Interviewer: What chemical problem does this site pose?

Designer: The target, an anti-sigma B factor antagonist from Verrucomicrobiota, presents a mostly helical surface where oily side chains lie beside charged ones. An antibody Fv has to cover the former while finding partners for the latter. All structures and outcomes here are model predictions, untested by experiment.

Interviewer: The target sequence is: MHTEATGDTLRVSGITELTAGSARDVKDEIRSRLENHVIHIDFDASALSFLDSSGLGTLISLQKLAAERQGHFRLLAPTPPAMQVLELTRLHRVFEIVP

The starting Fv, our first reference, is: VH: QVQLPESGPRLVKPSETLSLTCSVSGEGSVSSIGFLTWIRQHPGKGLEWIGNIPDPDLTNYSPSLKTRLTISIDTSKNQFYLRLNSATAADTAVYYCARDGKQPLSGGKYIYVMAVWGQGTTVTVSS VL: DIVMTQSPLSLPVTPGEPASISCRSSQSLVGSLGLTFLDWYLQKPGQSPQLLIYLVSNRASGVPDRFSGSGSGTYFTLKISRVEAEDVGVYYCMQGLHAQDTFGQGTKVEIK

Here is the predicted structure of the unmutated complex.
């Protein structure tokens, strides 16, 4: 997992799996990297190949975290497998998705 | 079997709060995020979406009701709540709770659709 | 902001004859992976709504094969090949692609 803060935005990338075995650790690492001036989260999902209900919960928690700071959460370039999970659960409409 | 009985006062005075509880039992969606939805139906009219809760921390409300509406869930009691403040006669309706259920697709996949509905409860707002 | 429009709003039928209900959406219901998020519900007299068809053409469990759905993009059709007395009620289309679930106005099917 890679994180890069640019201004008030934290970009997160290099996550291949967001599942029961990884979702909590990913969430906790991102939370630890949110400095006070950072209000936006850009989650680069271009490497995300495995996503389950735990991973979906993490994405929602990150969205809430950004919203509490008056910022946005964006899901960037989700893979076809990740989009399938989102559409089959109808959660695709919950997120701001940037192709 | 999943059952979604709705309960709450059937008669509400104008300006008071309309409060309903939906008890969620049986097997639900595989996702911990599962959508629970409130829908109402005015006498002789069609179905109106009120709001949903995809996650305990995330609620979505109908724009026309959002200033008066609170939807919440208590996962320890498996209860799903509706509160509508400042009730008027225009809020008289049958109120349904609904939840997503798995429906099969080809290739062993599933999709979640709003497949499980409560029996509905009639709320009258009247002096 | 999506509008779902059904036609007709009232459909008197004779048992044994076919029936057809249309539903039009103001926006495409096709998701990024080609799934089309259009569902049909039936509300029989005195009952809560029940799922009839999901994703345009898939029958829910226990739904007889006389019910079929079709359509694409913004225009959809529910057909009953031979109407039975138990098919009376109000039929609703619903979109599930965009932000909030949106129902059509309903089509009341009744025996004439």
């Amino acid at each position: 997992m890679h994180t890069e803060a640019t201004g008030d935005t934290l970009r997160v990338s290099g996550i291949t799996e967001l599942t029961a075995g990884s979702a909590r650790d990913v969430k906790d690492e991102i939370r630890s990297r949110l400095e006070n001036h950072v209000i936006h989260i850009d989650f680069d999902a271009s490497a995300l190949s495995f996503l389950d209900s735990s991973g979906l919960g993490t994405l929602i928690s990150l969205q809430k975290l950004a919203a509490e700071r008056q910022g946005h959460f964006r899901l960037l370039a989700p893979t076809p497998p990740a989009m399938q999970v989102l559409e089959l659960t109808r959660l695709h409409r919950v997120f701001e998705i940037v192709p | 079997q999943v059952q979604l009985p709705e309960s709450g006062p059937r008669l509400v005075k104008p300006s008071e709060t309309l409060s309903l509880t939906c008890s969620v039992s049986g097997e639900g969606s595989v996702s911990s995020i599962g959508f629970l939805t409130w829908i109402r139906q005015h006498p002789g009219k069609g179905l109106e979406w009120i709001g949903n809760i995809p996650d305990p921390d995330l609620t979505n409300y109908s724009p026309s009701l959002k200033t008066r509406l609170t939807i919440s869930i208590d996962t320890s009691k498996n209860q799903f709540y509706l509160r509508l403040n400042s009730a008027t006669a225009a809020d008289t309706a049958v109120y349904y709770c609904a939840r997503d259920g798995k429906q099969p697709l080809s290739g062993g996949k599933y999709i979640y659709v709003m497949a499980v509905w409560g029996q509905g409860t009639t709320v009258t707002v009247s002096s | 902001d999506i509008v779902m429009t059904q036609s007709p709003l009232s459909l008197p039928v004779t048992p044994g004859e076919p029936a057809s209900i249309s539903c039009r959406s103001s926006q495409s219901l096709v998701g990024s992976l080609g799934l089309t998020f259009l569902d049909w519900y039936l509300q029989k007299p005195g009952q809560s709504p029940q799922l009839l068809i999901y994703l345009v053409s898939n029958r829910a469990s226990g739904v007889p094969d006389r019910f079929s759905g079709s359509g694409s993009g913004t225009y959809f059709t529910l057909k009953i090949s031979r109407v039975e007395a138990e098919d009376v009620g109000v039929y609703y289309c619903m979109q599930g692609l965009h932000a909030q679930d949106t129902f059509g106005q309903g089509t009341k099917v009744e025996i004439k």

Numbering runs sequentially along each chain. We begin with light-chain L35N, in CDR-L1, where the leucine grazes target E87 and L88. Which way would it move binding?

Designer: Downward, by prediction. The variant has no reliable pose, and such slight contact explains little. The leucine may help support its loop.

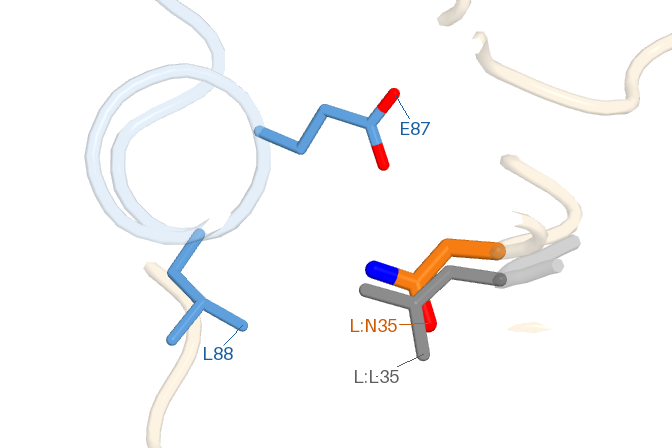
Light-chain L35N, laid onto the earlier design's pose near target E87 and L88, with the old side chain gray, the new one orange and target residues blue. Only one of the repeated predictions is pictured each time, with dashes for its possible hydrogen bonds; the text follows the consensus of the predictions, so the two can differ.

Interviewer: Nearby, light-chain L33 rests against target P80, M83 and Q84. Is it correct that L33D outperforms the reference?

Designer: Incorrect; it is predicted to underperform, and its placement is uncertain. A carboxylate probably suits this largely nonpolar patch poorly.

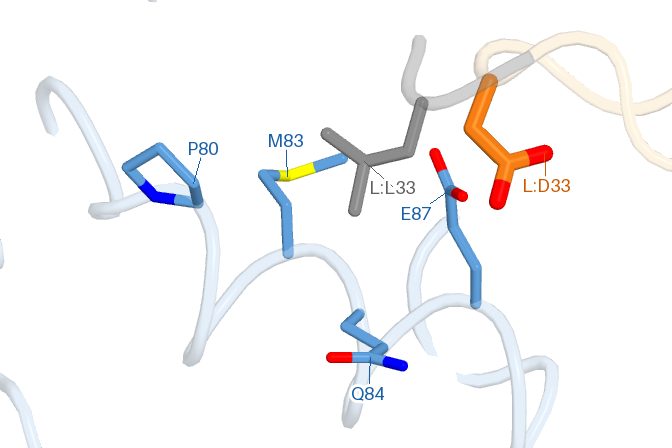
Light-chain L33D with target P80, M83, Q84 and E87.

Interviewer: Heavy-chain P54, in CDR-H2, leans on target V94. Would P54L help or hurt?

Designer: Hurt, the model says. No dependable pose emerges, so contacts cannot tell us why.

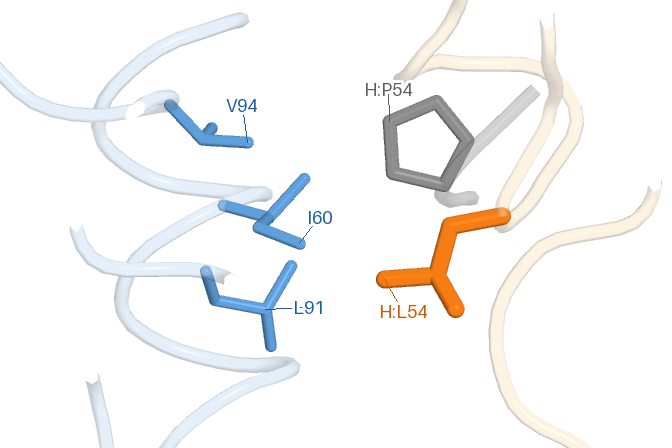
Heavy-chain P54L, laid onto the earlier design's pose, with target I60, L91 and V94.

Interviewer: Light-chain D39 forms a salt bridge with target R90. What's the verdict on D39G?

Designer: Unfavorable: weaker predicted binding. The pose is unresolved, but glycine cannot replace the charge, which likely leaves R90 short of a partner.

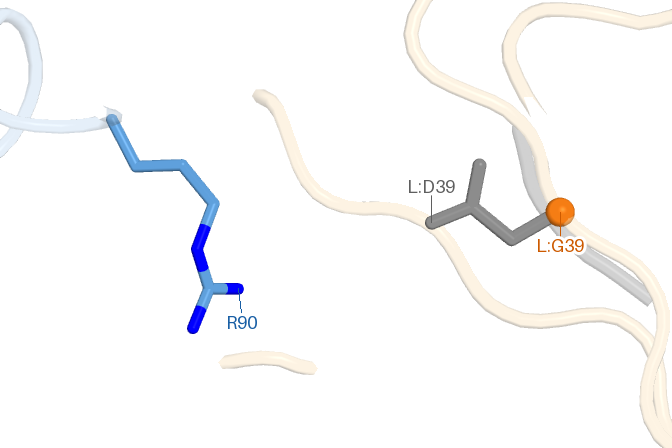
Light-chain D39G with target R90.

Interviewer: Now light-chain L35N+L97H. L35 skims target E87 and L88, while L97, in CDR-L3, packs against target H92 and hydrogen-bonds to it through the backbone. Is the pair affinity-enhancing or affinity-reducing?

Designer: Expected to be reducing, with no trustworthy pose. L35N already does poorly alone, so this says little about the histidine.

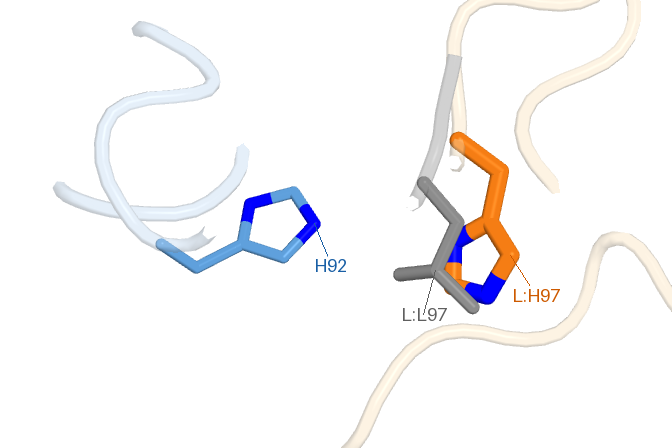
Light-chain L97H, from the paired variant, with target H92.

Interviewer: Does light-chain L97H alone, replacing that same leucine against target H92, do anything to binding?

Designer: Yes, it greatly strengthens predicted binding and becomes the reference. The backbone bond stays, and the histidine adds a hydrogen bond to H92. A ring with polar nitrogens may match that neighbor better than leucine does. Light-chain L33 also shifts from target P80 toward E87, and heavy-chain P54 eases off target V94. The previous round's loss now points to L35N.

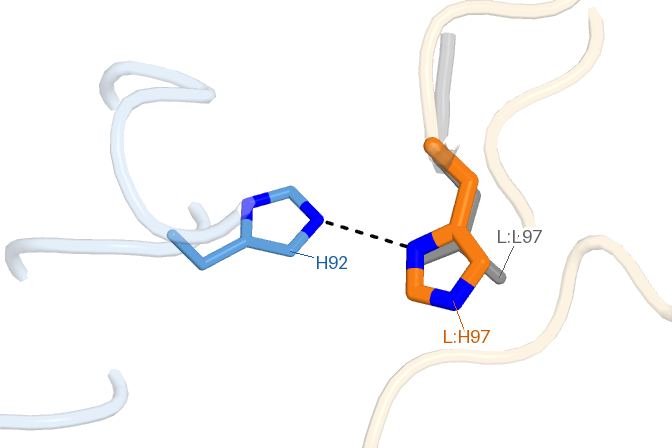
Light-chain L97H with target H92.

Interviewer: Next is heavy-chain P54L + light-chain F37L. The proline now only brushes target L91 and V94; the phenylalanine lies against target E87, R90 and H92. Where does binding go?

Designer: Sharply downward in the prediction. L54 packs against L91, but L37 hardly reaches the ring's former partners. Heavy-chain F35 also loses target R90 and R93, and heavy-chain D55 loses target I60. Removing the broad aromatic face plausibly costs something, though P54L is unfavorable alone too.

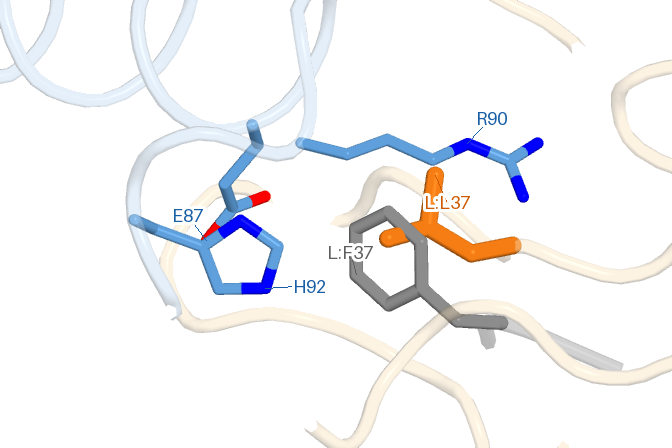
Light-chain F37L with target E87, R90 and H92.

Interviewer: Take heavy-chain L105I + light-chain L35S. Both leucines lightly touch target L88, and L35 also grazes target E87. Does this variant outperform the reference?

Designer: No, it is predicted to fall far short, without a credible pose. I cannot divide the blame, but every variant with a polar residue at light-chain 35 has lost ground, consistent with a structural role for leucine.

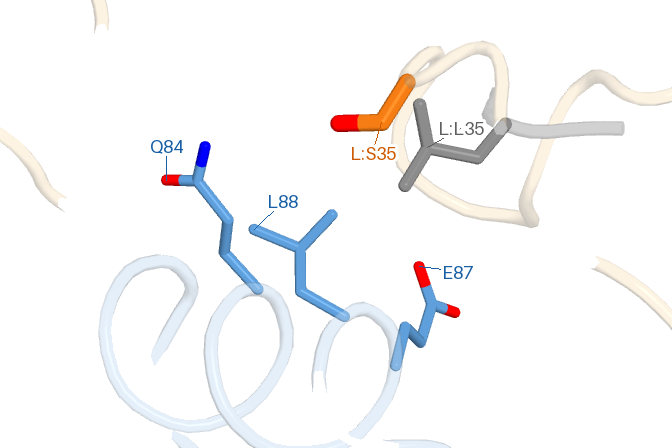
Light-chain L35S with target Q84, E87 and L88.

Interviewer: Heavy-chain Y112, in CDR-H3, makes backbone hydrogen bonds with target L88 and R90 and packs against T89. Light-chain G96 has a backbone bond to target R93. Would Y112S+G96D help or hurt?

Designer: Hurt, according to the model. S112 keeps the tyrosine's contacts. D96 keeps its backbone bond, presses against both arginines and forms a salt bridge with R90. However, light-chain H97 loses its backbone bond to target H92. The contacts don't settle the cause, but an added salt bridge guarantees nothing.

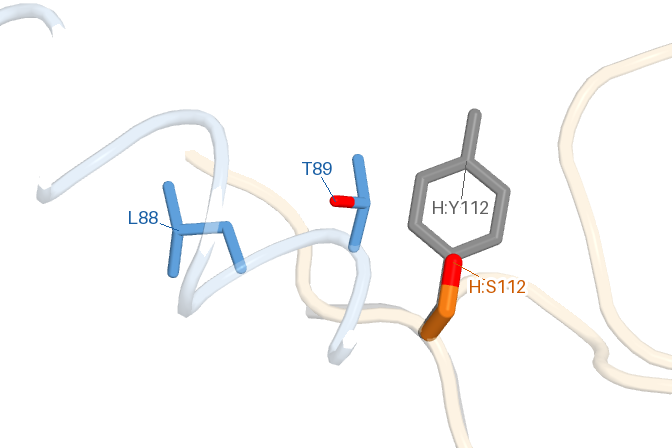
Heavy-chain Y112S with target L88 and T89.

Interviewer: What's the verdict on light-chain G31S+G96S? G31 scarcely meets target E87, and G96 has that backbone bond to target R93.

Designer: Favorable: stronger predicted binding, so both serines join H97 in the reference. S31 hydrogen-bonds to E87, while S96 trades the R93 bond for packing and a hydrogen bond with target R90. Small hydroxyl groups may satisfy these charges without crowding them, though neither substitution is isolated. H97 loses its backbone bond here too, so that loss alone hardly explains the previous round.

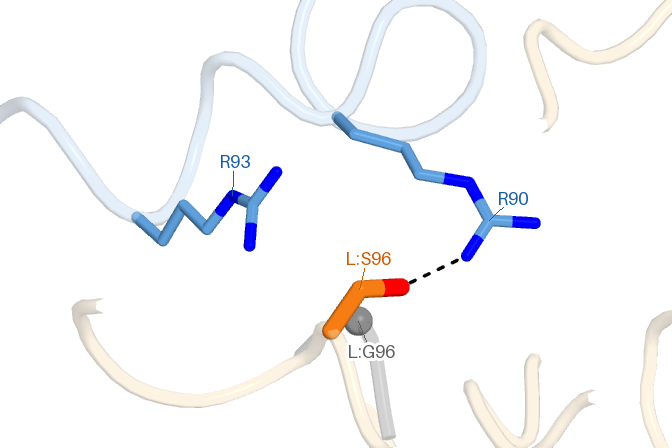
Light-chain G96S with target R90 and R93.

Interviewer: Consider heavy-chain K109R + light-chain F37L. The lysine lies along target Q84, and the phenylalanine covers target E87, R90 and H92. Enhancing or reducing?

Designer: Expected to be reducing. R109 hydrogen-bonds to Q84 and reaches target L88, light-chain S31 nestles against E87, and H97 regains its backbone bond. Yet L37 retains only a faint touch on H92. Both F37L variants fare poorly, suggesting that the ring matters, although it never changes alone.

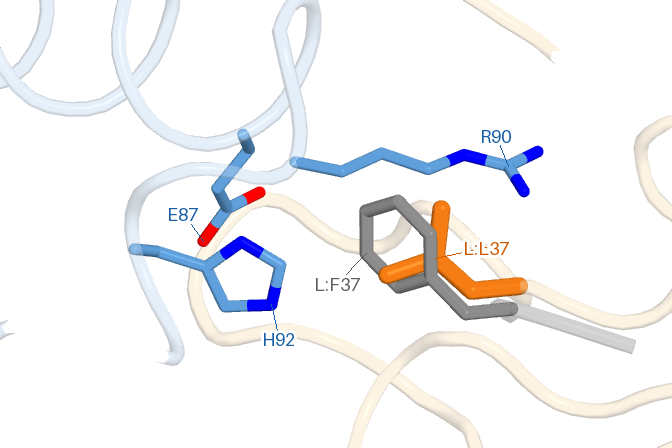
Light-chain F37L with target E87, R90 and H92.

Interviewer: Light-chain H97 hydrogen-bonds to target H92. Does H97D do anything?

Designer: Yes, it weakens modelled binding. Aspartate still makes the hydrogen bond, so that bond is not the whole story. Histidine's ring shape or lack of negative charge may also count.

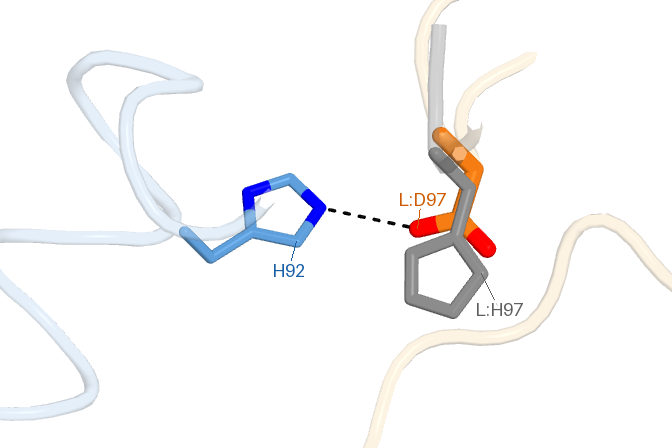
Light-chain H97D with target H92.

Interviewer: Heavy-chain L58, in CDR-H2, sits against target I60 and V94. In what direction would L58I move binding?

Designer: Downward, as computed. Isoleucine keeps I60 but loses V94, and heavy-chain D57 loses a hydrogen bond to target S61. Heavy-chain P54 picks up V94 and light-chain L33 regains target P80, apparently without compensating. Branching nearer the backbone probably fits this spot less well.

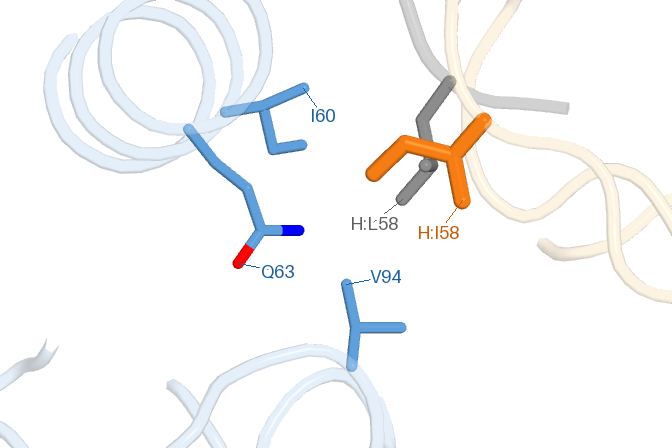
Heavy-chain L58I with target I60, Q63 and V94.

Interviewer: Back to heavy-chain Y112, with its backbone bonds to target L88 and R90 and its packing against T89. Is it correct that Y112Q beats the reference?

Designer: Incorrect; predicted performance is on par, so tyrosine stays. Glutamine preserves all those contacts, suggesting that this position works mainly through its backbone.

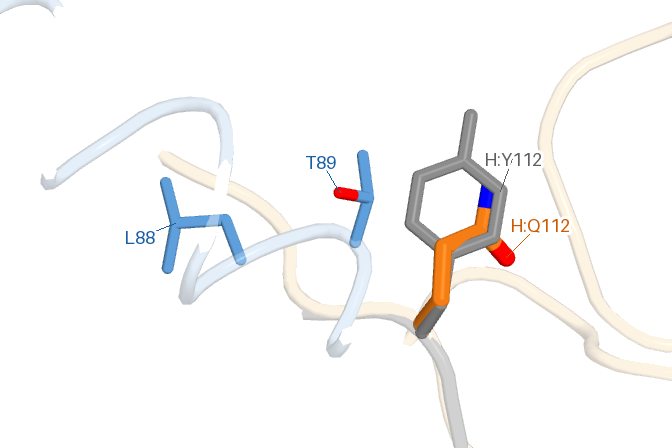
Heavy-chain Y112Q with target L88 and T89.

Interviewer: Its neighbor, heavy-chain I111, contacts target L88. Would I111F help or hurt?

Designer: Neither, really, in the model, and the reference stands. The ring touches both L88 and target R90. That arginine gains salt bridges with heavy-chain D100 and light-chain D101 but loses its bonds to light-chain D39 and S96. With smaller shifts elsewhere, the gains and losses seem to cancel.

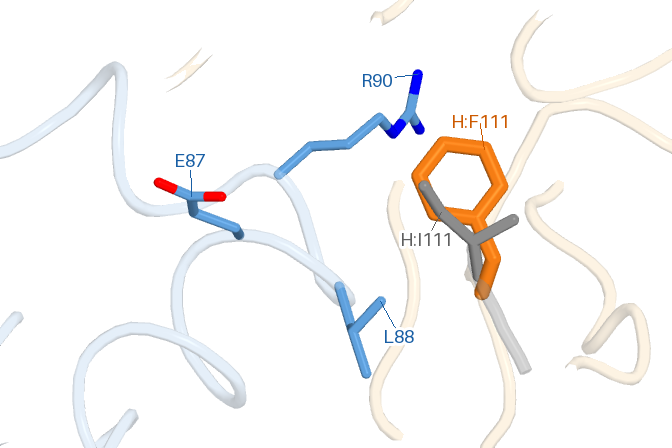
Heavy-chain I111F with target E87, L88 and R90.

Interviewer: What's the verdict on light-chain F37R+S96T? F37 spans target E87, R90 and H92, and S96 packs against R90 and hydrogen-bonds to it.

Designer: Strongly unfavorable: much weaker predicted binding, with no settled pose. Arginine would put positive charge beside R90, and threonine's extra methyl might crowd it. Either or both could be responsible.

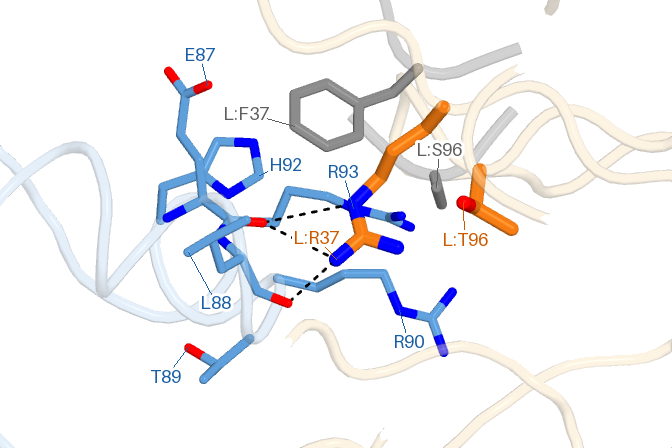
Light-chain F37R+S96T with target E87, L88, T89, R90, H92 and R93.

Interviewer: Now heavy-chain P54F + light-chain S32N. The proline grazes target L91 and V94, and the serine hydrogen-bonds to target E87. Enhancing or reducing?

Designer: Expected to be neither, so the reference stays. F54 packs against target I60 and L91, N32 meets target M83 and bonds to E87 through the backbone, and heavy-chain F35 loses target R93. The substitutions may offset each other, but bulk alone seems not to explain the trouble with P54L.

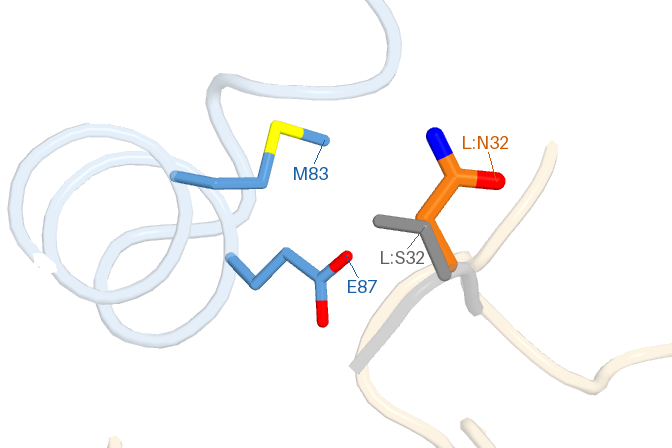
Light-chain S32N with target M83 and E87.

Interviewer: Which design comes out best overall?

Designer: The one carrying light-chain G31S+G96S+L97H. It has a confidently modelled interface and is predicted to bind far better than the start.

Its sequence is: VH: QVQLPESGPRLVKPSETLSLTCSVSGEGSVSSIGFLTWIRQHPGKGLEWIGNIPDPDLTNYSPSLKTRLTISIDTSKNQFYLRLNSATAADTAVYYCARDGKQPLSGGKYIYVMAVWGQGTTVTVSS VL: DIVMTQSPLSLPVTPGEPASISCRSSQSLVSSLGLTFLDWYLQKPGQSPQLLIYLVSNRASGVPDRFSGSGSGTYFTLKISRVEAEDVGVYYCMQSHHAQDTFGQGTKVEIK

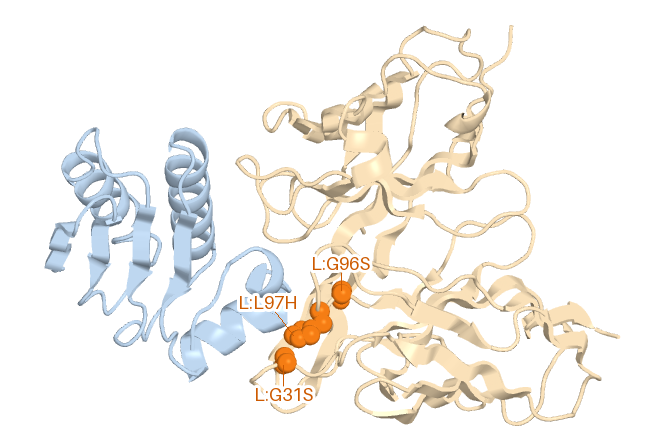
The final complex, with the target pale blue, the binder pale orange and side chains that differ from the start as orange spheres.

Interviewer: So what does this target want from a binder?

Designer: The predictions favor polar partners around target E87, R90, H92 and R93. On the light chain, that means histidine at 97 for H92, small hydroxyls at 31 and 32 for E87 and at 96 for R90, and aspartates at 39 and 101 for R90 and R93. An aromatic ring at light-chain 37 appears to suit the surface between them.

The oily patches favor leucine: light-chain L33 against target M83, and heavy-chain L58 against target I60 and V94. Heavy-chain F35 covers target L91 and its neighbors, and heavy-chain D57 pairs with target K64. Heavy-chain 111 accepts either isoleucine or phenylalanine against target L88, while 112 seems to contribute mainly its backbone.

The predictions argue against aspartate at light-chain 33 or 97, polar residues at light-chain 35, and removing the charge at light-chain 39 or, less certainly, the ring at 37. On the heavy chain, they disfavor leucine at 54 and isoleucine at 58.